The target was Pep a2 from Streptomyces, or possibly one domain of it: MKTAAPCTYHLDVDVSPERAGQVRRILAAHLRHWGLETLVEPVGEGAELLLNAIDRHAVDKRAAIEMWWNGHHLITAVAEHDPDLRPDQDLRACLTRLAATSDGWGCCATAGGAKVIWFSRRARTGRHAVLIPVRPVPGLRTSLDLPRATPA

Its binding site consisted mostly of beta strands, offering backbone groups for hydrogen bonding and a mix of aromatic, aliphatic and charged side chains.

The starting design was a 68-residue minibinder: GRIRITIKELKRLIKESGLKVVDSSKNTKDDYILIASNLIDKNGREYRLFEEFPKDAKEDDIIDVDIF

The two are predicted to dock like this:
């Protein structure tokens, strides 16, 4: 029996309440295409939860959603692009709810100080790793597009 | 591409490729460990690394590695 080729998906979004629902529908369509109907609800709930947290708390509302499926695990990552957004009580409550619907989760900073929050669903046990280049964030140009002091 | 190497060899590959860990997140469950890391190379390019293995995995165990 052959292992399916790895599947990946990437979506950039400017978060708003309406957009979180649209993202959920888009992810559902991709999960169904991959044959992952049982994951549609928990992944959609997790993604929407994180996007709503970004909408409530981030100044820069841009986010990236990534999904990776290797036949054993689906990993969903939501990258926010506000380096001033810090984990707080509300984000921790969101992560507690996320943990209830996932087989694993975590949060790690990018080189620019932004946060990537990830969560996983496992179909089978195994030993797997994936190394993925980070795609540039479209429209993250605030320091380059704003007037700034000329260095002395 | 997909390669089959030991967990020890994966750690060596990351180190010898000049990839440095910016931050990582570890989640330990009843029977497995998940690790997510953000990495950066000497040219400033960033990568995500996801790893999963059973709690009883040893460094000589084979791991399937997907490299995109």
């Amino acid at each position: 029996m052959k292992t399916a080729a790895p599947c990946t998906y990437h979506l950039d979004v400017d978060v708003s309440p309406e957009r979180a629902g649209q993202v959920r529908r888009i992810l559902a369509a991709h999960l169904r295409h991959w044959g992952l109907e049982t994951l549609v609800e928990p992944v959609g709930e997790g993604a929407e939860l994180l996007l709503n947290a970004i909408d409530r708390h981030a100044v820069d509302k841009r986010a990236a959603i990534e999904m990776w499926w290797n036949g054993h695990h689906l990993i969903t990552a939501v990258a926010e692009h506000d380096p001033d957004l810090r984990p707080d009580q509300d984000l921790r409550a969101c992560l507690t709810r996320l943990a209830a619907t996932s087989d694993g989760w975590g949060c790690c900073a990018t080189a620019g100080g932004a946060k990537v929050i990830w969560f996983s669903r496992r179909a089978r046990t195994g030993r797997h790793a994936v190394l993925i280049p980070v795609r540039p964030v479209p429209g993250l140009r605030t320091s380059l597009d704003l007037p700034r002091a000329t260095p002395a | 591409g997909r390669i089959r190497i030991t967990i020890k060899e994966l750690k060596r590959l990351i180190k010898e490729s000049g990839l440095k860990v910016v931050d990582s997140s570890k989640n330990t469950k009843d029977d497995y460990i998940l690790i997510a890391s953000n990495l950066i190379d000497k040219n400033g390019r960033e990568y995500r690394l996801f790893e999963e293995f059973p709690k009883d995995a040893k460094e000589d165990d084979i791991i399937d590695v997907d490299i995109f």

All structures and binding effects were computed rather than measured, so they may be mistaken.

## Candidate 1

V22S/K29N replaced a binder valine lying against target T110 and A111, and a loop lysine touching target D103. Predicted affinity was essentially unchanged, and the start remained the running best. Both new residues only grazed the target, suggesting that the old contacts contributed little.

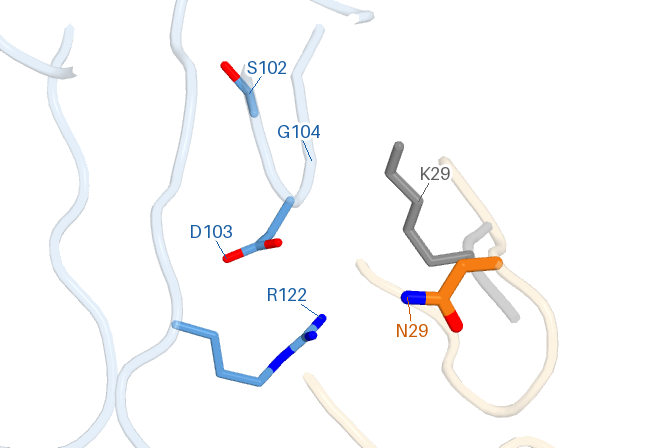
K29->N near target D103 and R122, with the old side chain gray, the new one orange and target residues blue. In every panel, a dashed line is a polar contact in that particular model; the text counts only contacts that most of the models share.

## Candidate 2

In A36->F/D66->M, the alanine had touched target W118, while the aspartate had met target P6 and V130 and paired its backbone with A129 and L131. Predicted affinity increased, and both substitutions were carried forward. In a shifted pose, F36 reached target I75, C108, V116 and W118, while M66 traded the old contacts for target W68 and N70. Covering the hydrophobic patch plausibly helped, though neither substitution was tested alone.

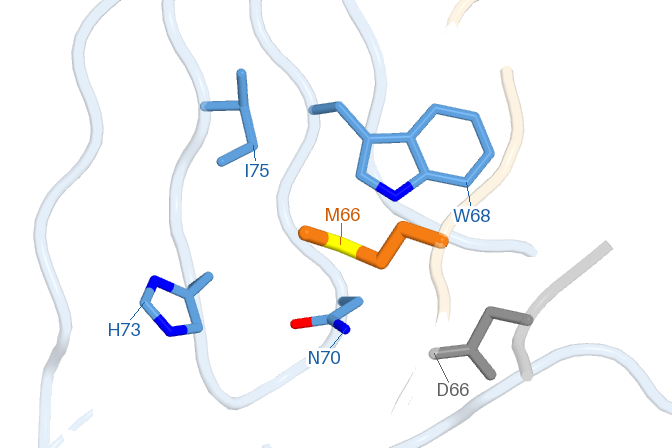
D66->M near target W68 and N70, with the old binder laid onto the new pose.

## Candidate 3

S24->F/S25->V altered the binder's second strand, where S24 had skimmed target C108 and S25 had hydrogen-bonded to target W118 and the C107 backbone. Predicted affinity decreased sharply. No reliable pose emerged; possibly the S25 hydroxyl was missed, or the larger side chains crowded the target strand.

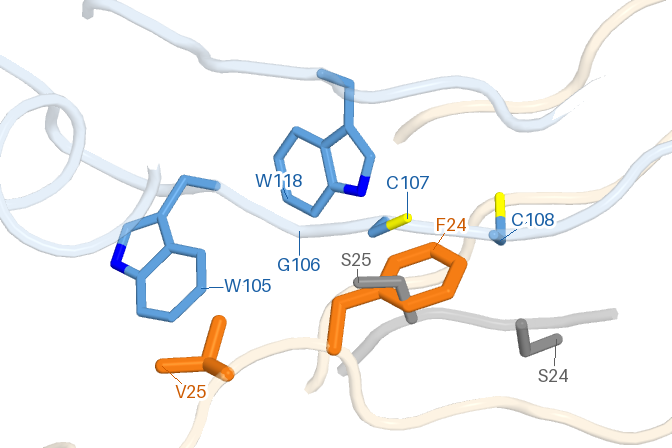
S24->F/S25->V laid onto the earlier pose, near target C107, C108 and W118.

## Candidate 4

R48->K/F50->S changed an arginine salt-bridged to target E66 and a ring resting on target H73, I75 and W118. A large decrease in predicted affinity followed. The binder could not be placed with confidence. Lysine preserved the charge, so losing the ring seemed the likelier cause.

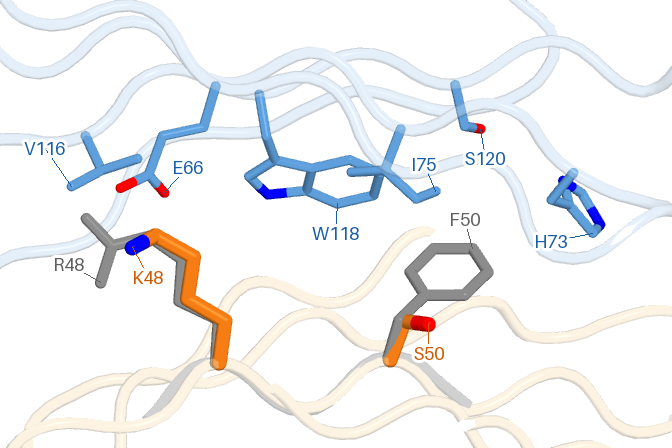
R48->K/F50->S laid onto the earlier pose, near target E66, I75 and W118.

## Candidate 5

Y32->V/M66->D replaced a tyrosine touching target R122 and the methionine beside target W68 and N70. Predicted affinity increased, making this the running best. The pose shifted, and D66 regained backbone pairing with target A129 and L131 while hydrogen-bonding to N70. V32 hardly reached target R122, so the restored pairing was the more plausible explanation.

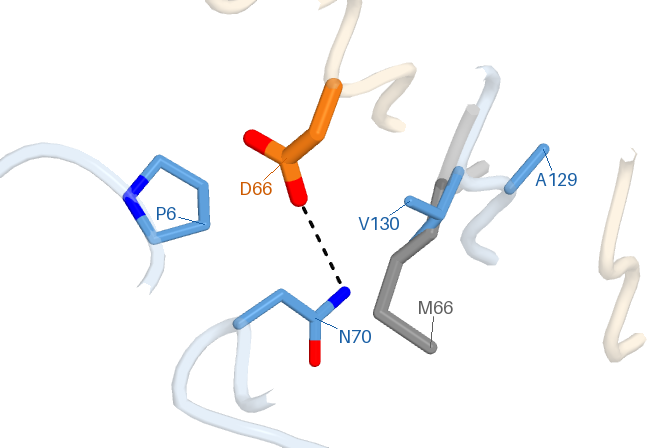
M66->D near target N70 and A129, with the old binder laid onto the new pose.

## Candidate 6

Before E52->D/D61->A, the glutamate had hydrogen-bonded to target H73 and the H128 backbone, and the loop aspartate had touched target R127. The pair greatly decreased predicted affinity. With no dependable pose, shorter reach at position 52 and a lost charge near target R127 remained only possible causes.

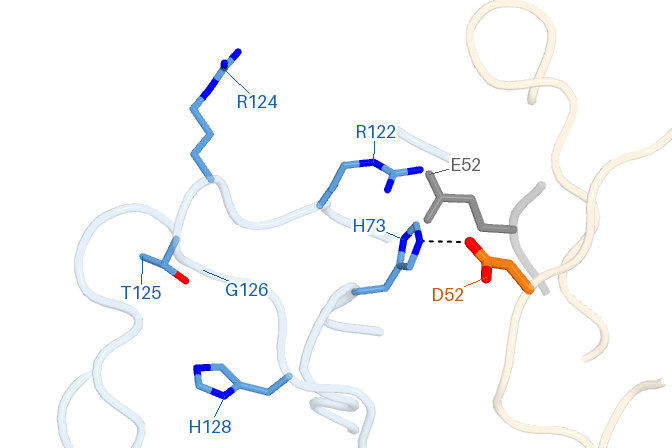
E52->D near target H73, R122 and H128.

## Candidate 7

E52->D/D66->P shortened the same glutamate and replaced the aspartate bonded to target N70, A129 and L131. Predicted affinity decreased steeply. D52 kept its bonds to target H73 and H128, whereas P66 retained only contact with target P6 and V130. Proline lacks a backbone NH, so broken strand pairing was probably responsible, although D52 may have contributed.

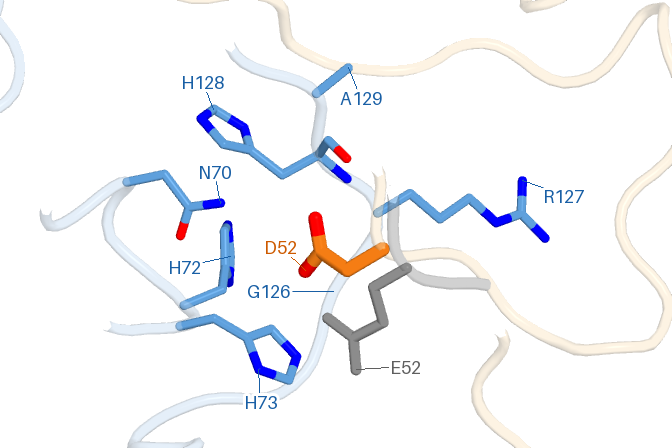
E52->D beside target H72, H73 and H128.

## Candidate 8

D23->K/L49->I involved an aspartate hydrogen-bonded to the target A109 backbone and a leucine against target L131. The result was a large decrease in predicted affinity. The complex was too uncertain to interpret, leaving both the charge reversal and isoleucine's different branching as suspects.

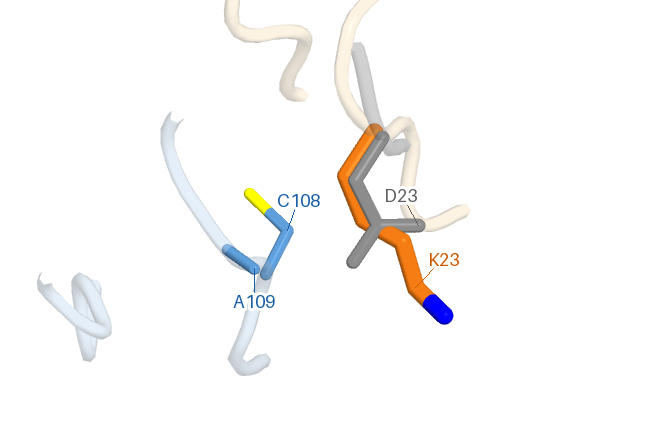
D23->K laid onto the earlier pose, near target C108 and A109.

## Candidate 9

F36->A/E46->I removed a ring contacting target W68, I75, A77, C108, V116 and W118, and replaced a glutamate whose backbone paired with target V134. Predicted affinity decreased markedly, and no trustworthy pose remained. Alanine presumably left the hydrophobic patch underfilled, though the effect of I46 could not be separated.

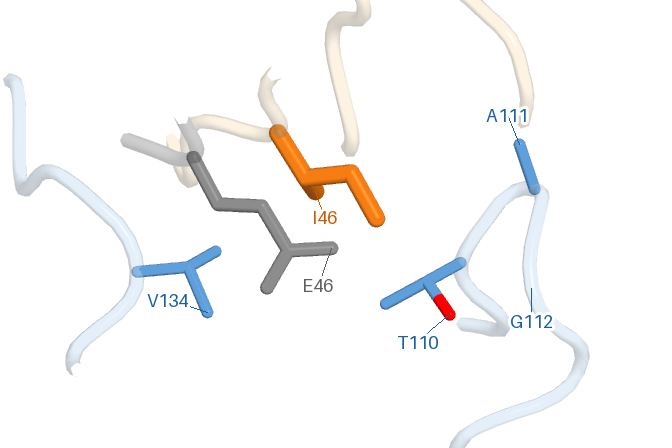
E46->I near target A111 and V134.

## Candidate 10

In F50->R/D64->T, the ring had covered target H73, I75 and W118, and the aspartate's backbone had paired with target R127 and A129. Predicted affinity decreased greatly. R50 hydrogen-bonded to target H73 and still touched I75, but lost W118 and the backbone bond to V130; T64 made no lasting contact. Charge on a nonpolar surface and lost pairing could both have hurt.

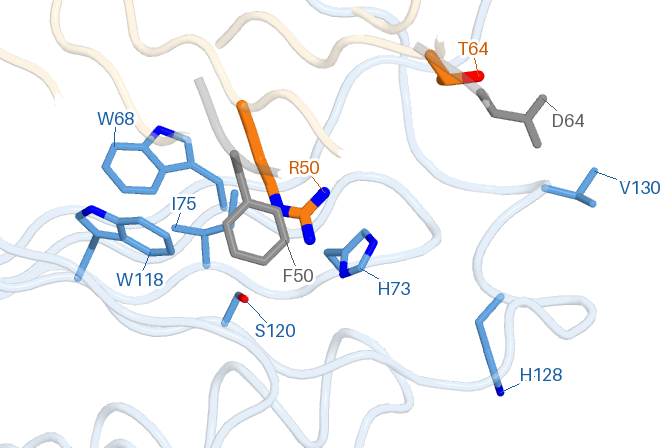
F50->R/D64->T near target H73, I75, W118 and V130.

## Candidate 11

N27->E/F50->L exchanged an asparagine bonded to the target W105 backbone and, again, the ring over target H73, I75 and W118. Predicted affinity decreased. E27 kept the hydrogen bond, and L50 held target I75 and V130 but lost H73 and W118. Leucine appeared to be only a partial substitute for the broader ring.

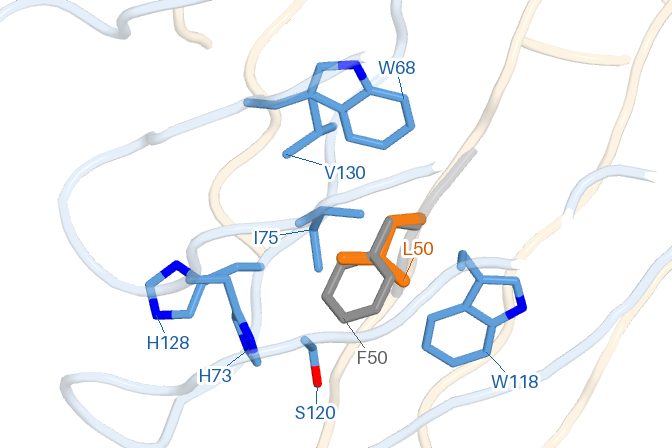
F50->L near target H73, I75 and W118.

## Candidate 12

L34->M/R45->P changed two residues with only glancing contacts, the leucine near target H73 and W118, the arginine near target P133. Predicted affinity decreased sharply, without a credible pose. The old contacts did not explain this; proline may have distorted the binder's fourth strand.

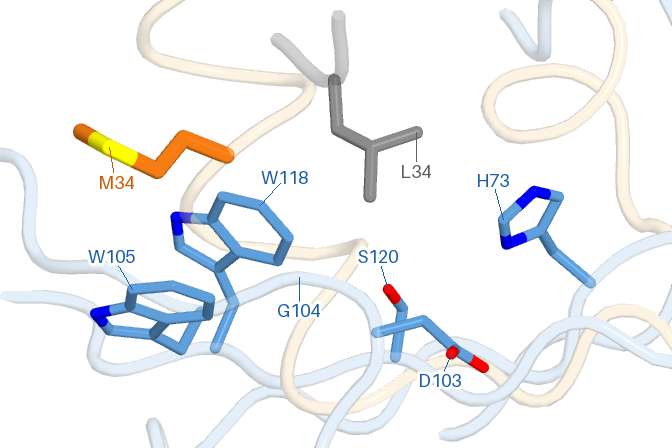
L34->M laid onto the earlier pose, near target H73, G104 and W118.

## Candidate 13

F36->M/E51->I replaced the ring on the hydrophobic patch and a glutamate that brushed target H128 and A129. This decreased predicted affinity. M36 kept target W68, C108 and W118 but lost I75, A77 and V116, while I51 stayed marginal. Thinner coverage of the patch was the likely cost.

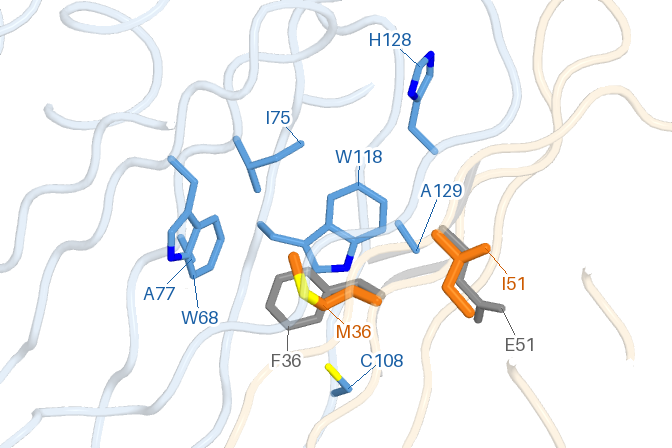
F36->M/E51->I near target W68, C108, W118 and H128.

## Candidate 14

L10->F/V32->Y enlarged a helix residue just within reach of target A129 and the valine grazing target R122. Predicted affinity increased, and both substitutions entered the running best. F10 settled against target A129 and Y32 against target R122, while binder K29 gained a hydrogen bond to the target D103 backbone. Either ring may have helped by closing a gap.

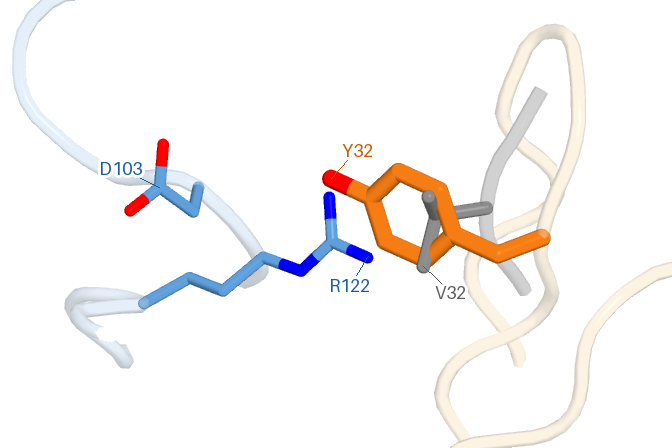
V32->Y near target D103 and R122.

## Candidate 15

In R48->K/I63->V, the arginine had bridged to target E66 and touched W68 and V134, while the isoleucine had lain against target R127 and H128. A decrease in predicted affinity resulted. V63 kept its contacts, and K48 kept the salt bridge but lost target V134, suggesting that arginine's shape mattered beyond its charge.

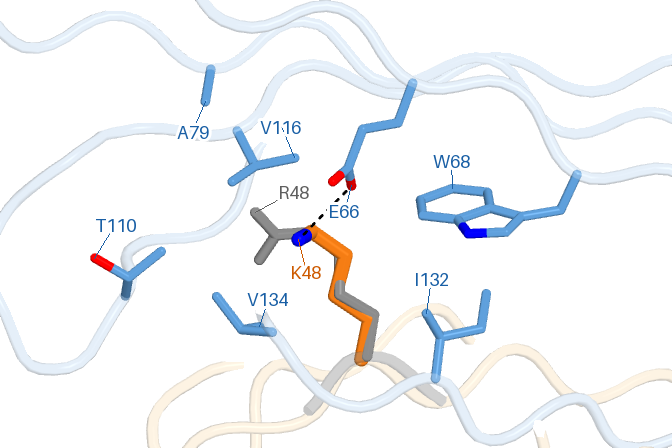
R48->K near target E66, W68 and V134.

## Candidate 16

F36->N/N38->V replaced the ring on the hydrophobic patch and an asparagine hydrogen-bonded to the backbone of target C108 and A109. Predicted affinity decreased heavily. N36 touched only target W118, and V38 only target C108. The chemistry seemed doubly mismatched, with an amide facing nonpolar side chains and a hydrocarbon facing polar backbone.

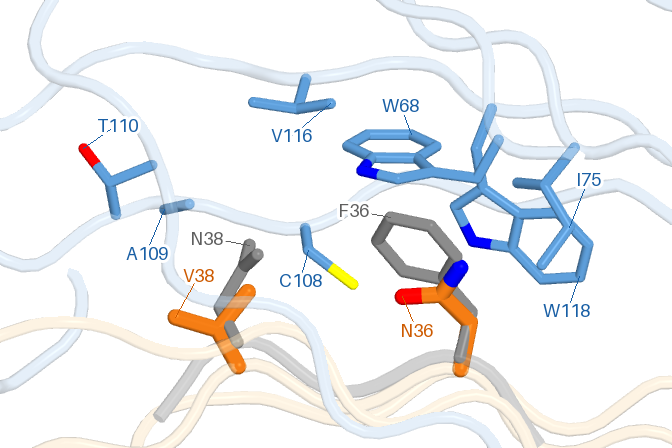
F36->N/N38->V near target C108, A109 and W118.

## Candidate 17

L19->E/R48->N changed a loop leucine touching target L131 and the arginine bridged to target E66. Predicted affinity showed a large decrease, and the binder's placement was unresolved. Short, neutral asparagine could not form the salt bridge, and glutamate probably suited target L131 poorly.

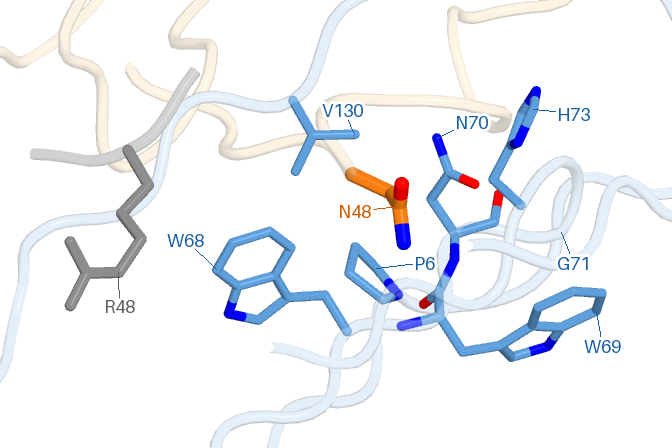
R48->N laid onto the earlier pose, with target W68, N70 and V130.

## Candidate 18

F36->M/N38->K again altered the ring on the patch around target W118 and the asparagine bonded to target C108 and A109. Predicted affinity decreased drastically. No convincing pose was found. M36 had accompanied a milder decline in candidate 13, so lysine probably added a penalty by removing the amide's hydrogen bonds.

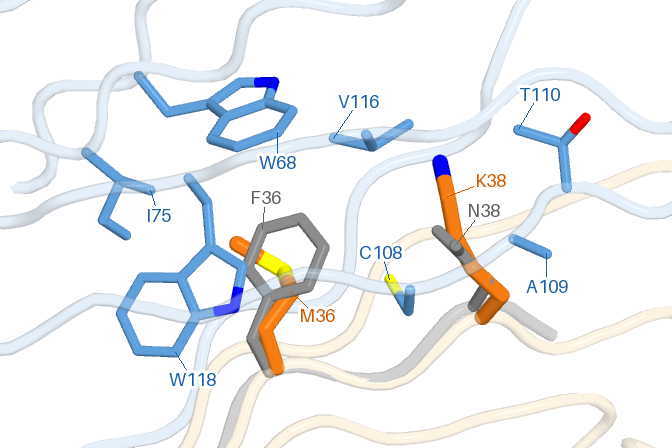
F36->M/N38->K near target C108, A109 and W118.

## What the predictions favored

Candidate 14 was the overall best, with predicted affinity far above the start and a confidently modelled interface. Its net substitutions were L10->F/A36->F, since positions 32 and 66 had returned to their starting residues.

Final sequence: GRIRITIKEFKRLIKESGLKVVDSSKNTKDDYILIFSNLIDKNGREYRLFEEFPKDAKEDDIIDVDIF

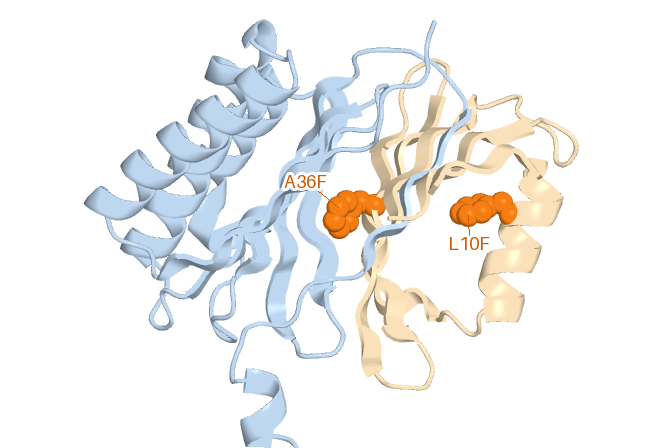
The final complex, with the target pale blue, the binder pale orange and side chains differing from the start as orange spheres.

The predictions favored phenylalanine at binder positions 36 and 50, covering the hydrophobic surface around target I75 and W118. Around that core they favored arginine at 48 for target E66, asparagine at 38 for the target C108 and A109 backbone, and probably serine at 25 for target W118 and glutamate at 52 for target H73. Binder positions 46, 48, 50, 52, 64, 66 and 68 supplied backbone pairing along the target stretch from R127 to V134, and aromatic residues at binder positions 10 and 32 were favored together.

Because substitutions came in pairs, these individual preferences remained inferences. The changes to avoid, by the predictions, were smaller or polar residues over the hydrophobic patch, loss of the hydrogen-bonding and salt-bridging side chains around it, and proline in the pairing strands.